The target is the archaeal ribonuclease VapC.

Target sequence: MLVDSFAWLEYFMGTEKGERVKEVVESNIKLYTSPIVIAEIYSKSLRTDGRAEERRDFIVKRCAIIPIDEEIAVESAKIHAEAKKSMGDFGLADAFVLASARFKNVKVLTGDPHFKDFLESIML

Starting binder sequence: MSENKKKILAVAQEVKARFLAEGKDGPNIDFYVAFFQELLDQGVKLNFEDENEIFDEEYAAFLEARQ

This is the structural model for those sequences.
Amino acid sequence: MLVDSFAWLEYFMGTEKGERVKEVVESNIKLYTSPIVIAEIYSKSLRTDGRAEERRDFIVKRCAIIPIDEEIAVESAKIHAEAKKSMGDFGLADAFVLASARFKNVKVLTGDPHFKDFLESIML
Amino acid sequence: MSENKKKILAVAQEVKARFLAEGKDGPNIDFYVAFFQELLDQGVKLNFEDENEIFDEEYAAFLEARQ
């Protein structure tokens, strides 16, 4: 299961949806991350409470990193171009997350409604 | 269908039967976690492509049967 930035933020902030993420994080289920997700969490943490290094360290210890290569980049572009037809604010970072999940044949754990219509999504 | 894929399918069907018998609402996170936890508990060899295919089919069947 690839845990996206939305799910990680809910987890670190201790929200109601974050408690569902906690159940997954504390399980023995295999978790993945992306350099994109790490970057988003790090940047957000620097801009809020400064706990960026602590959170990065936790994520990389708990998750396997899916590297971004040219194949994932091209698949991300295809996803992004298609999704923007109906969701004008669908980000390229979201597309990278979906492409990474497809490459590893895993689902994305998220609460972001942009993901709700993708087969890869497990919605908080 | 491979022998391992048959084991994966059997686990998904067990989870579906349990959720139906217990009258669970079963949002996809609950079904997915139960499915993967049971795969791990039974020591079934993981194959993410087969697991995703089977999850999609069996979860859709759960939603239909729940009605």
């Amino acid at each position: 299961m690839l845990v996206d930035s939305f799910a990680w933020l809910e987890y670190f902030m201790g929200t109601e949806k974050g408690e569902r993420v906690k159940e997954v994080v504390e399980s023995n289920i295999k978790l993945y991350t992306s350099p994109i997700v790490i970057a988003e969490i790090y940047s957000k943490s620097l801009r809020t409470d400064g706990r960026a290094e602590e959170r990065r360290d936790f994520i990389v210890k708990r998750c396997a990193i899916i590297p971004i290569d040219e194949e994932i980049a091209v698949e991300s572009a295809k996803i992004h171009a298609e999704a923007k037809k109906s969701m004008g604010d669908f980000g390229l970072a979201d597309a990278f997350v979906l492409a990474s999940a497809r490459f590893k044949n895993v689902k994305v754990l998220t609460g972001d409604p942009h993901f709700k219509d993708f087969l890869e999504s497990i919605m908080l | 269908m491979s022998e391992n894929k048959k084991k994966i399918l059997a686990v998904a069907q067990e989870v579906k039967a349990r959720f139906l018998a217990e009258g669970k609402d079963g949002p996809n996170i609950d079904f997915y976690v139960a499915f993967f936890q049971e795969l791990l508990d039974q020591g079934v060899k993981l194959n993410f492509e087969d697991e995703n295919e089977i999850f999609d089919e069996e979860y859709a069947a759960f939603l239909e049967a729940r009605q």

Every structure and binding outcome here comes from computation, and none has been measured.

The first variant is Y32W+V33F+Q37H+E49L. On binder helix 2, Y32 rests against target M1, K107 and I122, V33 grazes target V24 and I29, and Q37 hydrogen-bonds to target N28. On helix 3, E49 brushes target N105. The prediction is that binding is sharply down. No reliable complex emerges, and the loss cannot be assigned to any one mutation.

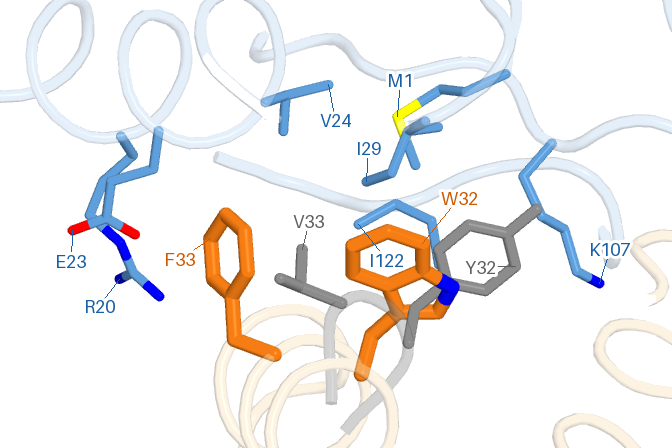
Y32W and V33F are shown near target M1, V24, I29 and I122, with old side chains gray, new ones orange and target residues blue. Dashes in these pictures mark polar contacts in a single prediction; the text counts only contacts that most of the models share.

V33Y enlarges the binder valine that grazes target V24 and I29. Placed in the parent sequence, still the starting design, it shifts predicted binding very unfavorably. The binder has no dependable placement, so the contacts offer no explanation.

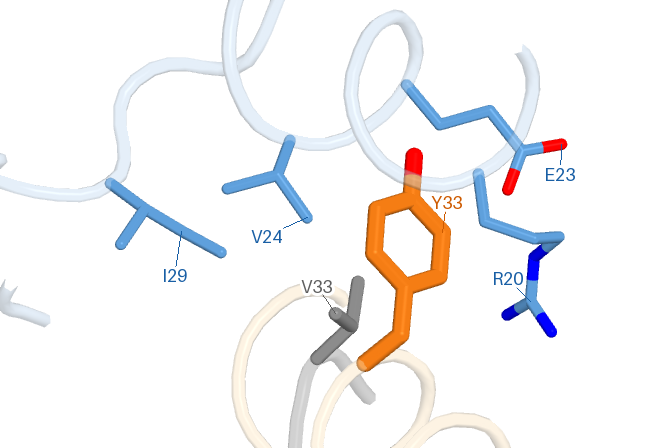
V33Y is shown with target R20, E23, V24 and I29.

Y32R replaces the binder ring lying against target M1, K107 and I122. It greatly weakens predicted affinity, leaving no credible binding mode. Arginine probably suits the nonpolar methionine and isoleucine poorly, and its charge may repel the lysine.

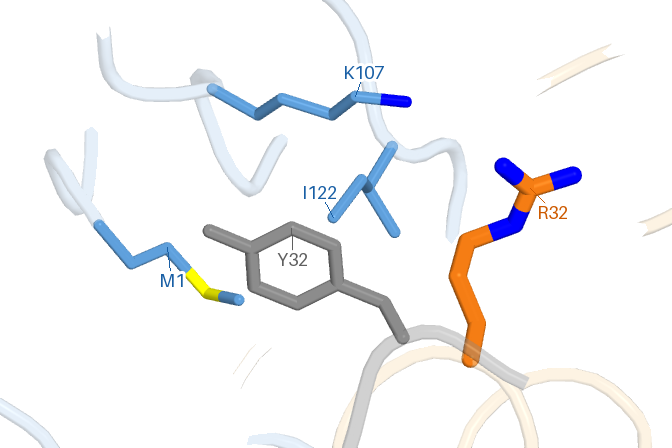
Y32R is shown with target M1, K107 and I122.

F48W alters a helix 3 phenylalanine that contacts target Y32, N105 and V106. After this mutation, the binder is expected to lose affinity relative to the parent sequence. Its position becomes uncertain, perhaps because the double ring is too bulky here.

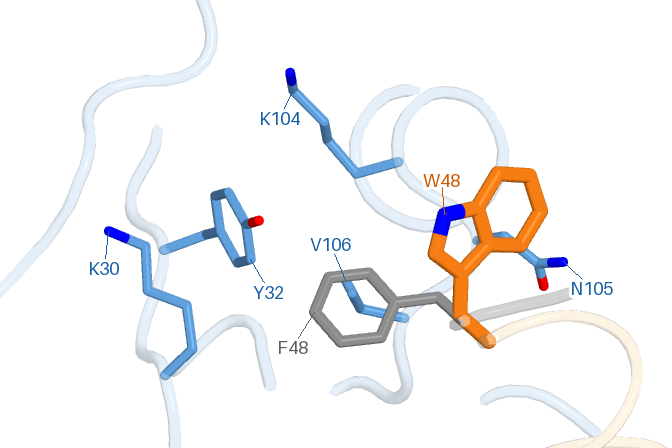
F48W is shown with target Y32, N105 and V106.

E49K reverses the charge of the binder residue that brushes target N105. Relative to the parent sequence, it is predicted to bind better, and it is carried forward. The lysine makes the same marginal contact, while binder Q37 loses its hydrogen bond to target N28. These contacts do not explain the gain, though lysine might ease repulsion within the acidic helix 3.

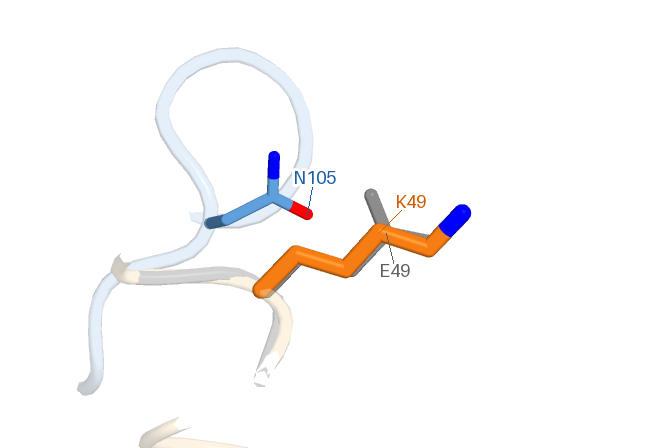
E49K is shown with target N105.

F36Q puts a polar amide on helix 2 in place of a ring that leans on target I29. The computed verdict is improved binding, and F36Q joins E49K in the parent sequence. Glutamine still meets that isoleucine, so it may supply enough packing while exposing less hydrophobic surface to water.

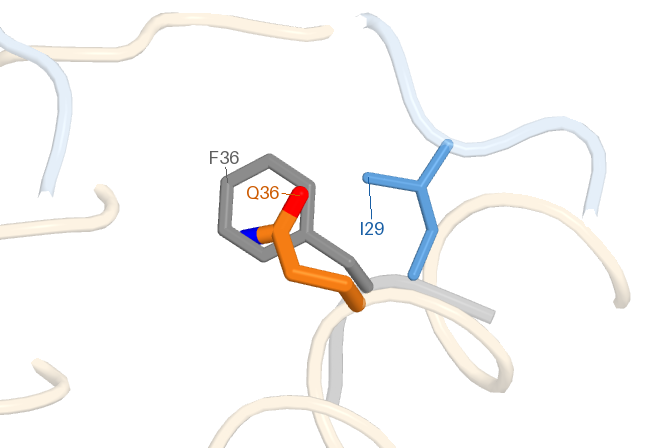
F36Q is shown with target I29.

Next comes N28V+N52Y+F55W+D56Y. Binder N28, on helix 2, hydrogen-bonds to the target backbone at S121 and M123. On helix 3, N52 bonds to the backbone of target N105, F55 contacts target K107 and I122, and D56 forms a salt bridge with that lysine. Predicted binding falls steeply, and no trustworthy complex results. Removing several polar anchors together is a plausible cause, but the individual effects cannot be separated.

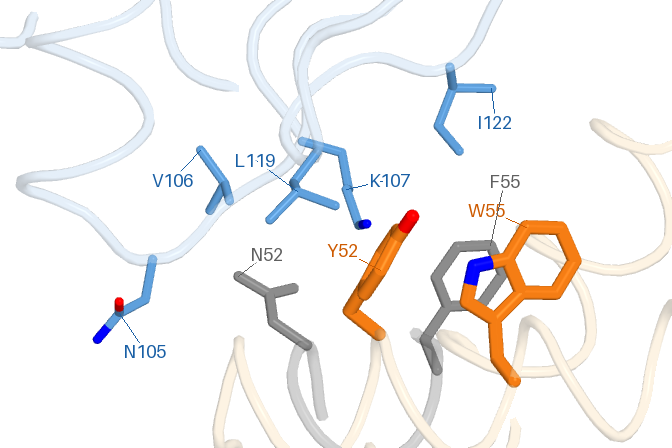
N52Y and F55W are shown with target N105, K107 and I122.

N28D places a charge where the binder touches target I122 and bonds to the backbone of target S121 and M123. In the parent sequence, it moves modelled binding strongly in the unfavorable direction. The aspartate keeps the packing but loses the hydrogen bonds. Unlike asparagine, its side chain cannot donate to a backbone carbonyl, which probably matters in this arrangement.

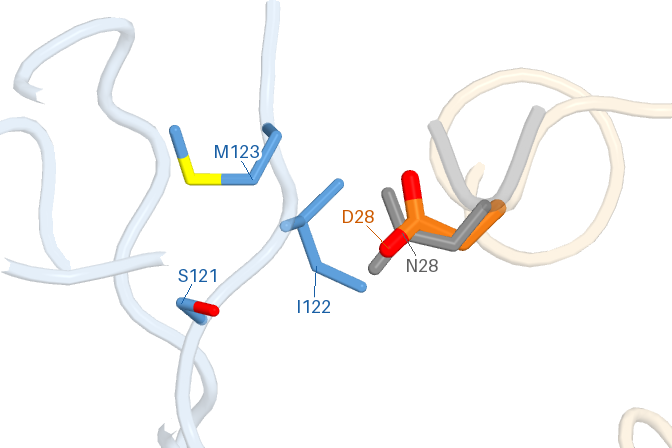
N28D is shown with target S121, I122 and M123.

N52D makes the same exchange at the binder residue that bonds to the backbone of target N105 and touches target K107. It severely weakens computed affinity. A salt bridge to that lysine appears, but the backbone bond disappears, suggesting that a charge pair is a poor substitute for it.

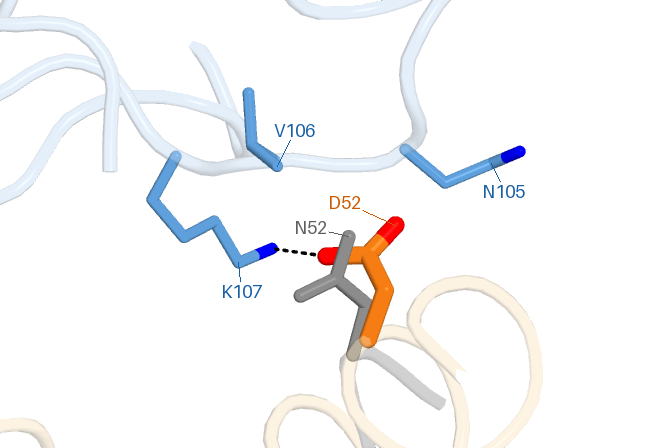
N52D is shown with target N105, V106 and K107.

F48I removes the binder ring that now lies against target K30, Y32, N105 and V106. With this mutation, the binder is expected to show lower affinity than the parent sequence. Isoleucine retains the other contacts but no longer reaches target K30, and probably covers this patch less well than a flat ring.

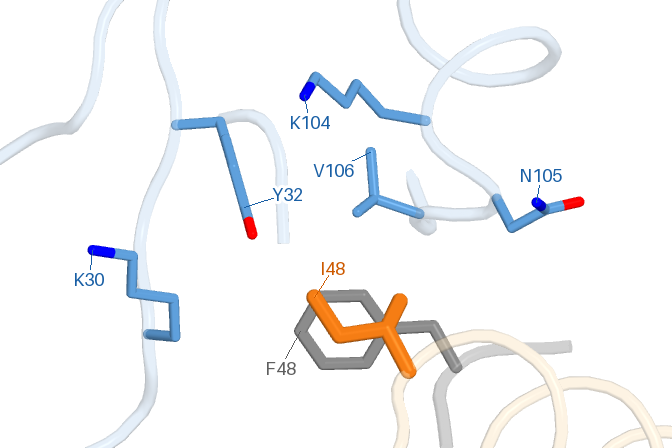
F48I is shown with target K30, Y32, N105 and V106.

N28D+V33Y+F48Y+A61L spans both contact helices. Binder N28 bonds to the backbone of target S121 and M123, V33 grazes target V24 and I29, F48 covers the patch around target Y32, and A61 has no lasting target contact. This variant is predicted to bind better than the parent sequence and takes its place.

Binder D28 now packs against target I122 and M123 and hydrogen-bonds to the latter's backbone, including through its own main chain. Binder Y33 lies on target E23, V24 and I29, Y48 adds a hydrogen bond to target Y32, and L61 stays out of contact. Binder P27 also gains target R20 and L124, and binder I29 gains target M1. N28D and V33Y were each very harmful alone in earlier backgrounds, so their effects appear to depend on context, perhaps through a reseating of helix 2. No single mutation can take the credit.

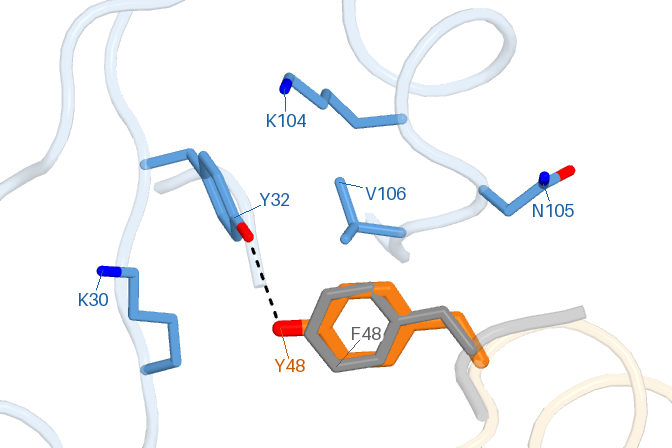
F48Y is shown with target Y32, N105 and V106.

N47D adds a negative charge at a binder loop position with no persistent target contact. The calculation puts binding far down. The aspartate also stays clear of the target, yet binder P27 loses target R20 and L124, and binder D28 loses its main-chain bond to target M123. The effect seems indirect, and its cause is unclear.

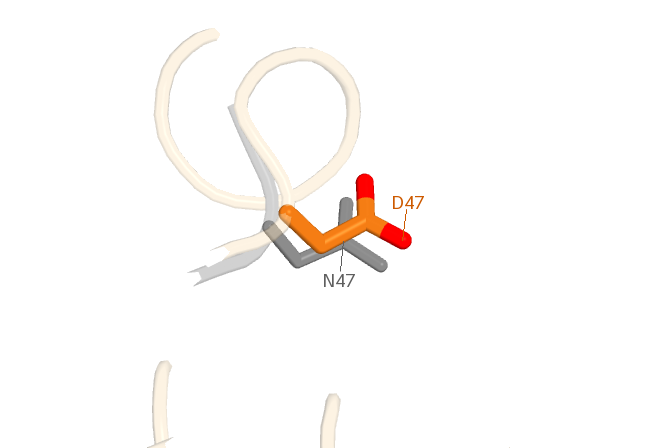
N47D is shown, with no target residue close enough to draw.

E51M replaces a helix 3 glutamate that has no regular partner on the target. Introduced into the parent sequence, it produces a large unfavorable shift in predicted binding. Methionine finds no partner either. Binder Q37 regains its bond to target N28, but P27 loses target L124, and D28 loses its packing and main-chain bond with target M123. The binder may be sitting differently.

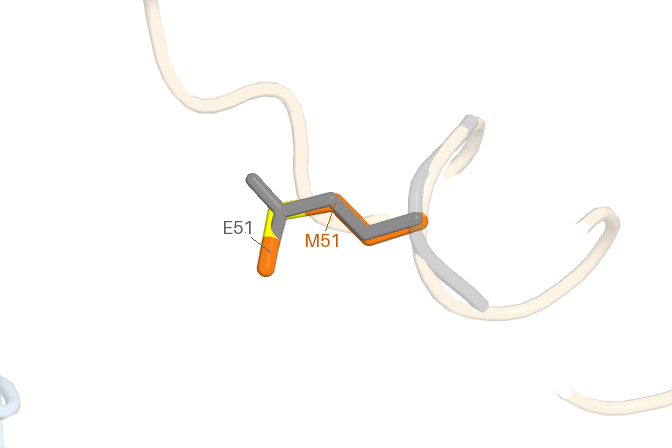
E51M is shown, with no target residue in drawing range.

K45E reverses a charge in a binder loop, again without stable target contact. It weakens modelled affinity drastically. The glutamate does not engage the target, and binder P27 and D28 lose the same contacts as with N47D. Both mutations make the region before the acidic helix 3 more negative, which might disturb it.

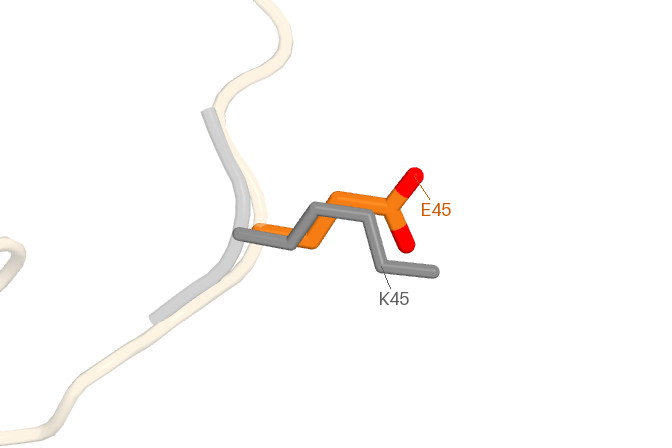
K45E is shown, with no target residue near enough to include.

K24R preserves the charge of another binder loop residue lacking steady target contact. After this exchange, a large loss of affinity is predicted. Arginine remains off the interface, but binder P27 again leaves target R20 and L124, and D28 loses its main-chain bond to target M123. Why is unclear, though the repeated losses suggest that this end of the interface is easily unsettled.

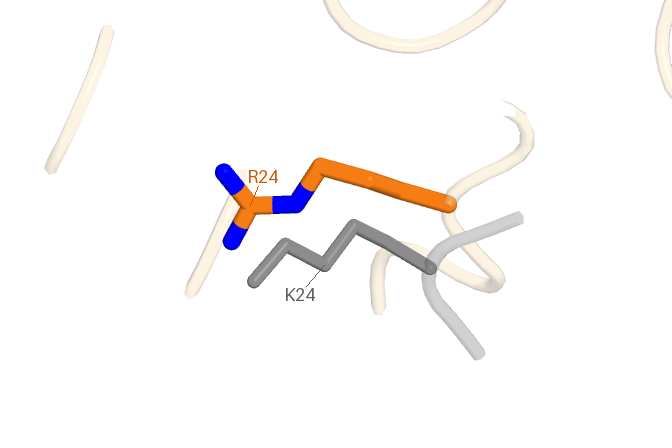
K24R is shown, with no target residue close enough to appear.

In D28L+Y48F+N52T+D56H, the original binder residues D28, Y48 and N52 hydrogen-bond to target M123, Y32 and N105 respectively, while D56 pairs with target K107 and touches target L119. Compared with the parent sequence, the variant is expected to bind far worse. It has no reliable bound arrangement, plausibly because several polar interactions are disrupted at once.

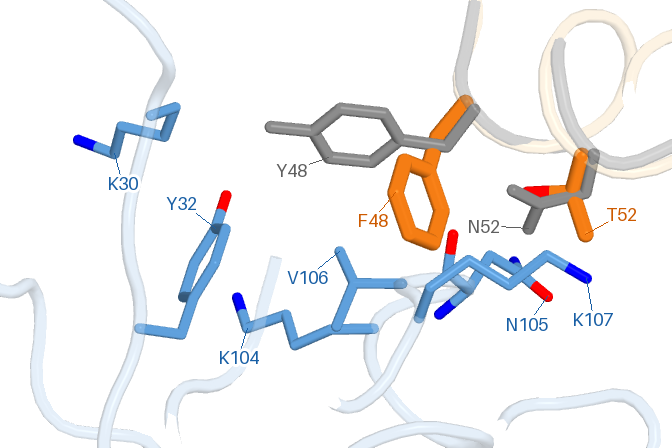
Y48F and N52T are laid onto the parent sequence's pose, beside target Y32, N105 and K107.

I29K+D30P+Y32N+F55V also alters both contact helices. Binder I29 nestles among target M1, R20, V24, L109, I122 and L124, D30 pairs with target R20, and binder Y32 and F55 both touch target K107 and I122. The computed verdict is much worsened binding, with no convincing complex. A charge in a hydrophobic site, a proline in a helix and the removal of rings could each contribute.

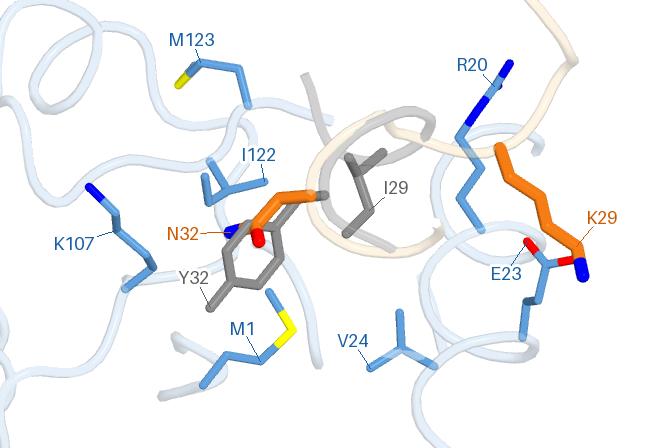
I29K and Y32N are laid onto the parent sequence's pose, beside target M1, R20, K107 and I122.

The best design overall is N28D+V33Y+F36Q+F48Y+E49K+A61L, which is predicted to bind far better than the starting binder.

Final binder sequence: MSENKKKILAVAQEVKARFLAEGKDGPDIDFYYAFQQELLDQGVKLNYKDENEIFDEEYALFLEARQ

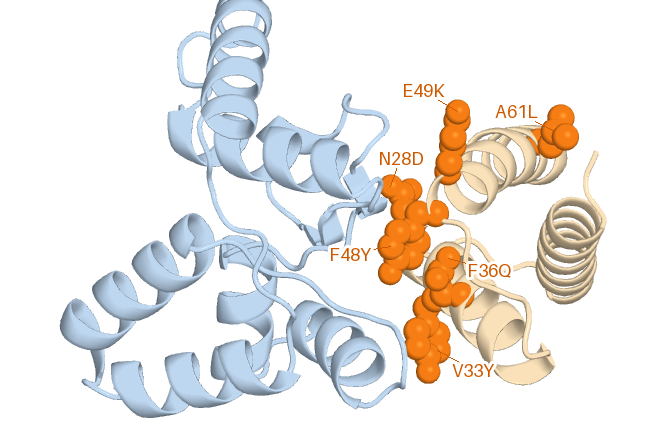
The final complex is shown with the target pale blue, the binder pale orange and side chains that differ from the start as orange spheres.

For this target, the predictions favor a hydrophobic center, with binder I29 and the rings of Y32 and F55 gathered around target I122. Acidic binder residues at 30 and 56 pair with target R20 and K107, although of these five positions only 32 is tested alone. Binder position 52 favors an amide that bonds to the target backbone, 48 a single aromatic ring, 36 glutamine over phenylalanine, and 49 lysine over glutamate. Position 28 appears to need hydrogen bonds to the backbone around target M123, and binder D28 and Y33 are favored only in the combination that includes Y48 and L61.

The predictions disfavor arginine at binder position 32, aspartate at 52, tryptophan or isoleucine at 48, and wholesale replacement of the polar anchors. They also favor retaining binder K24, K45, N47 and E51, where mutations prove costly even without direct contact with the target.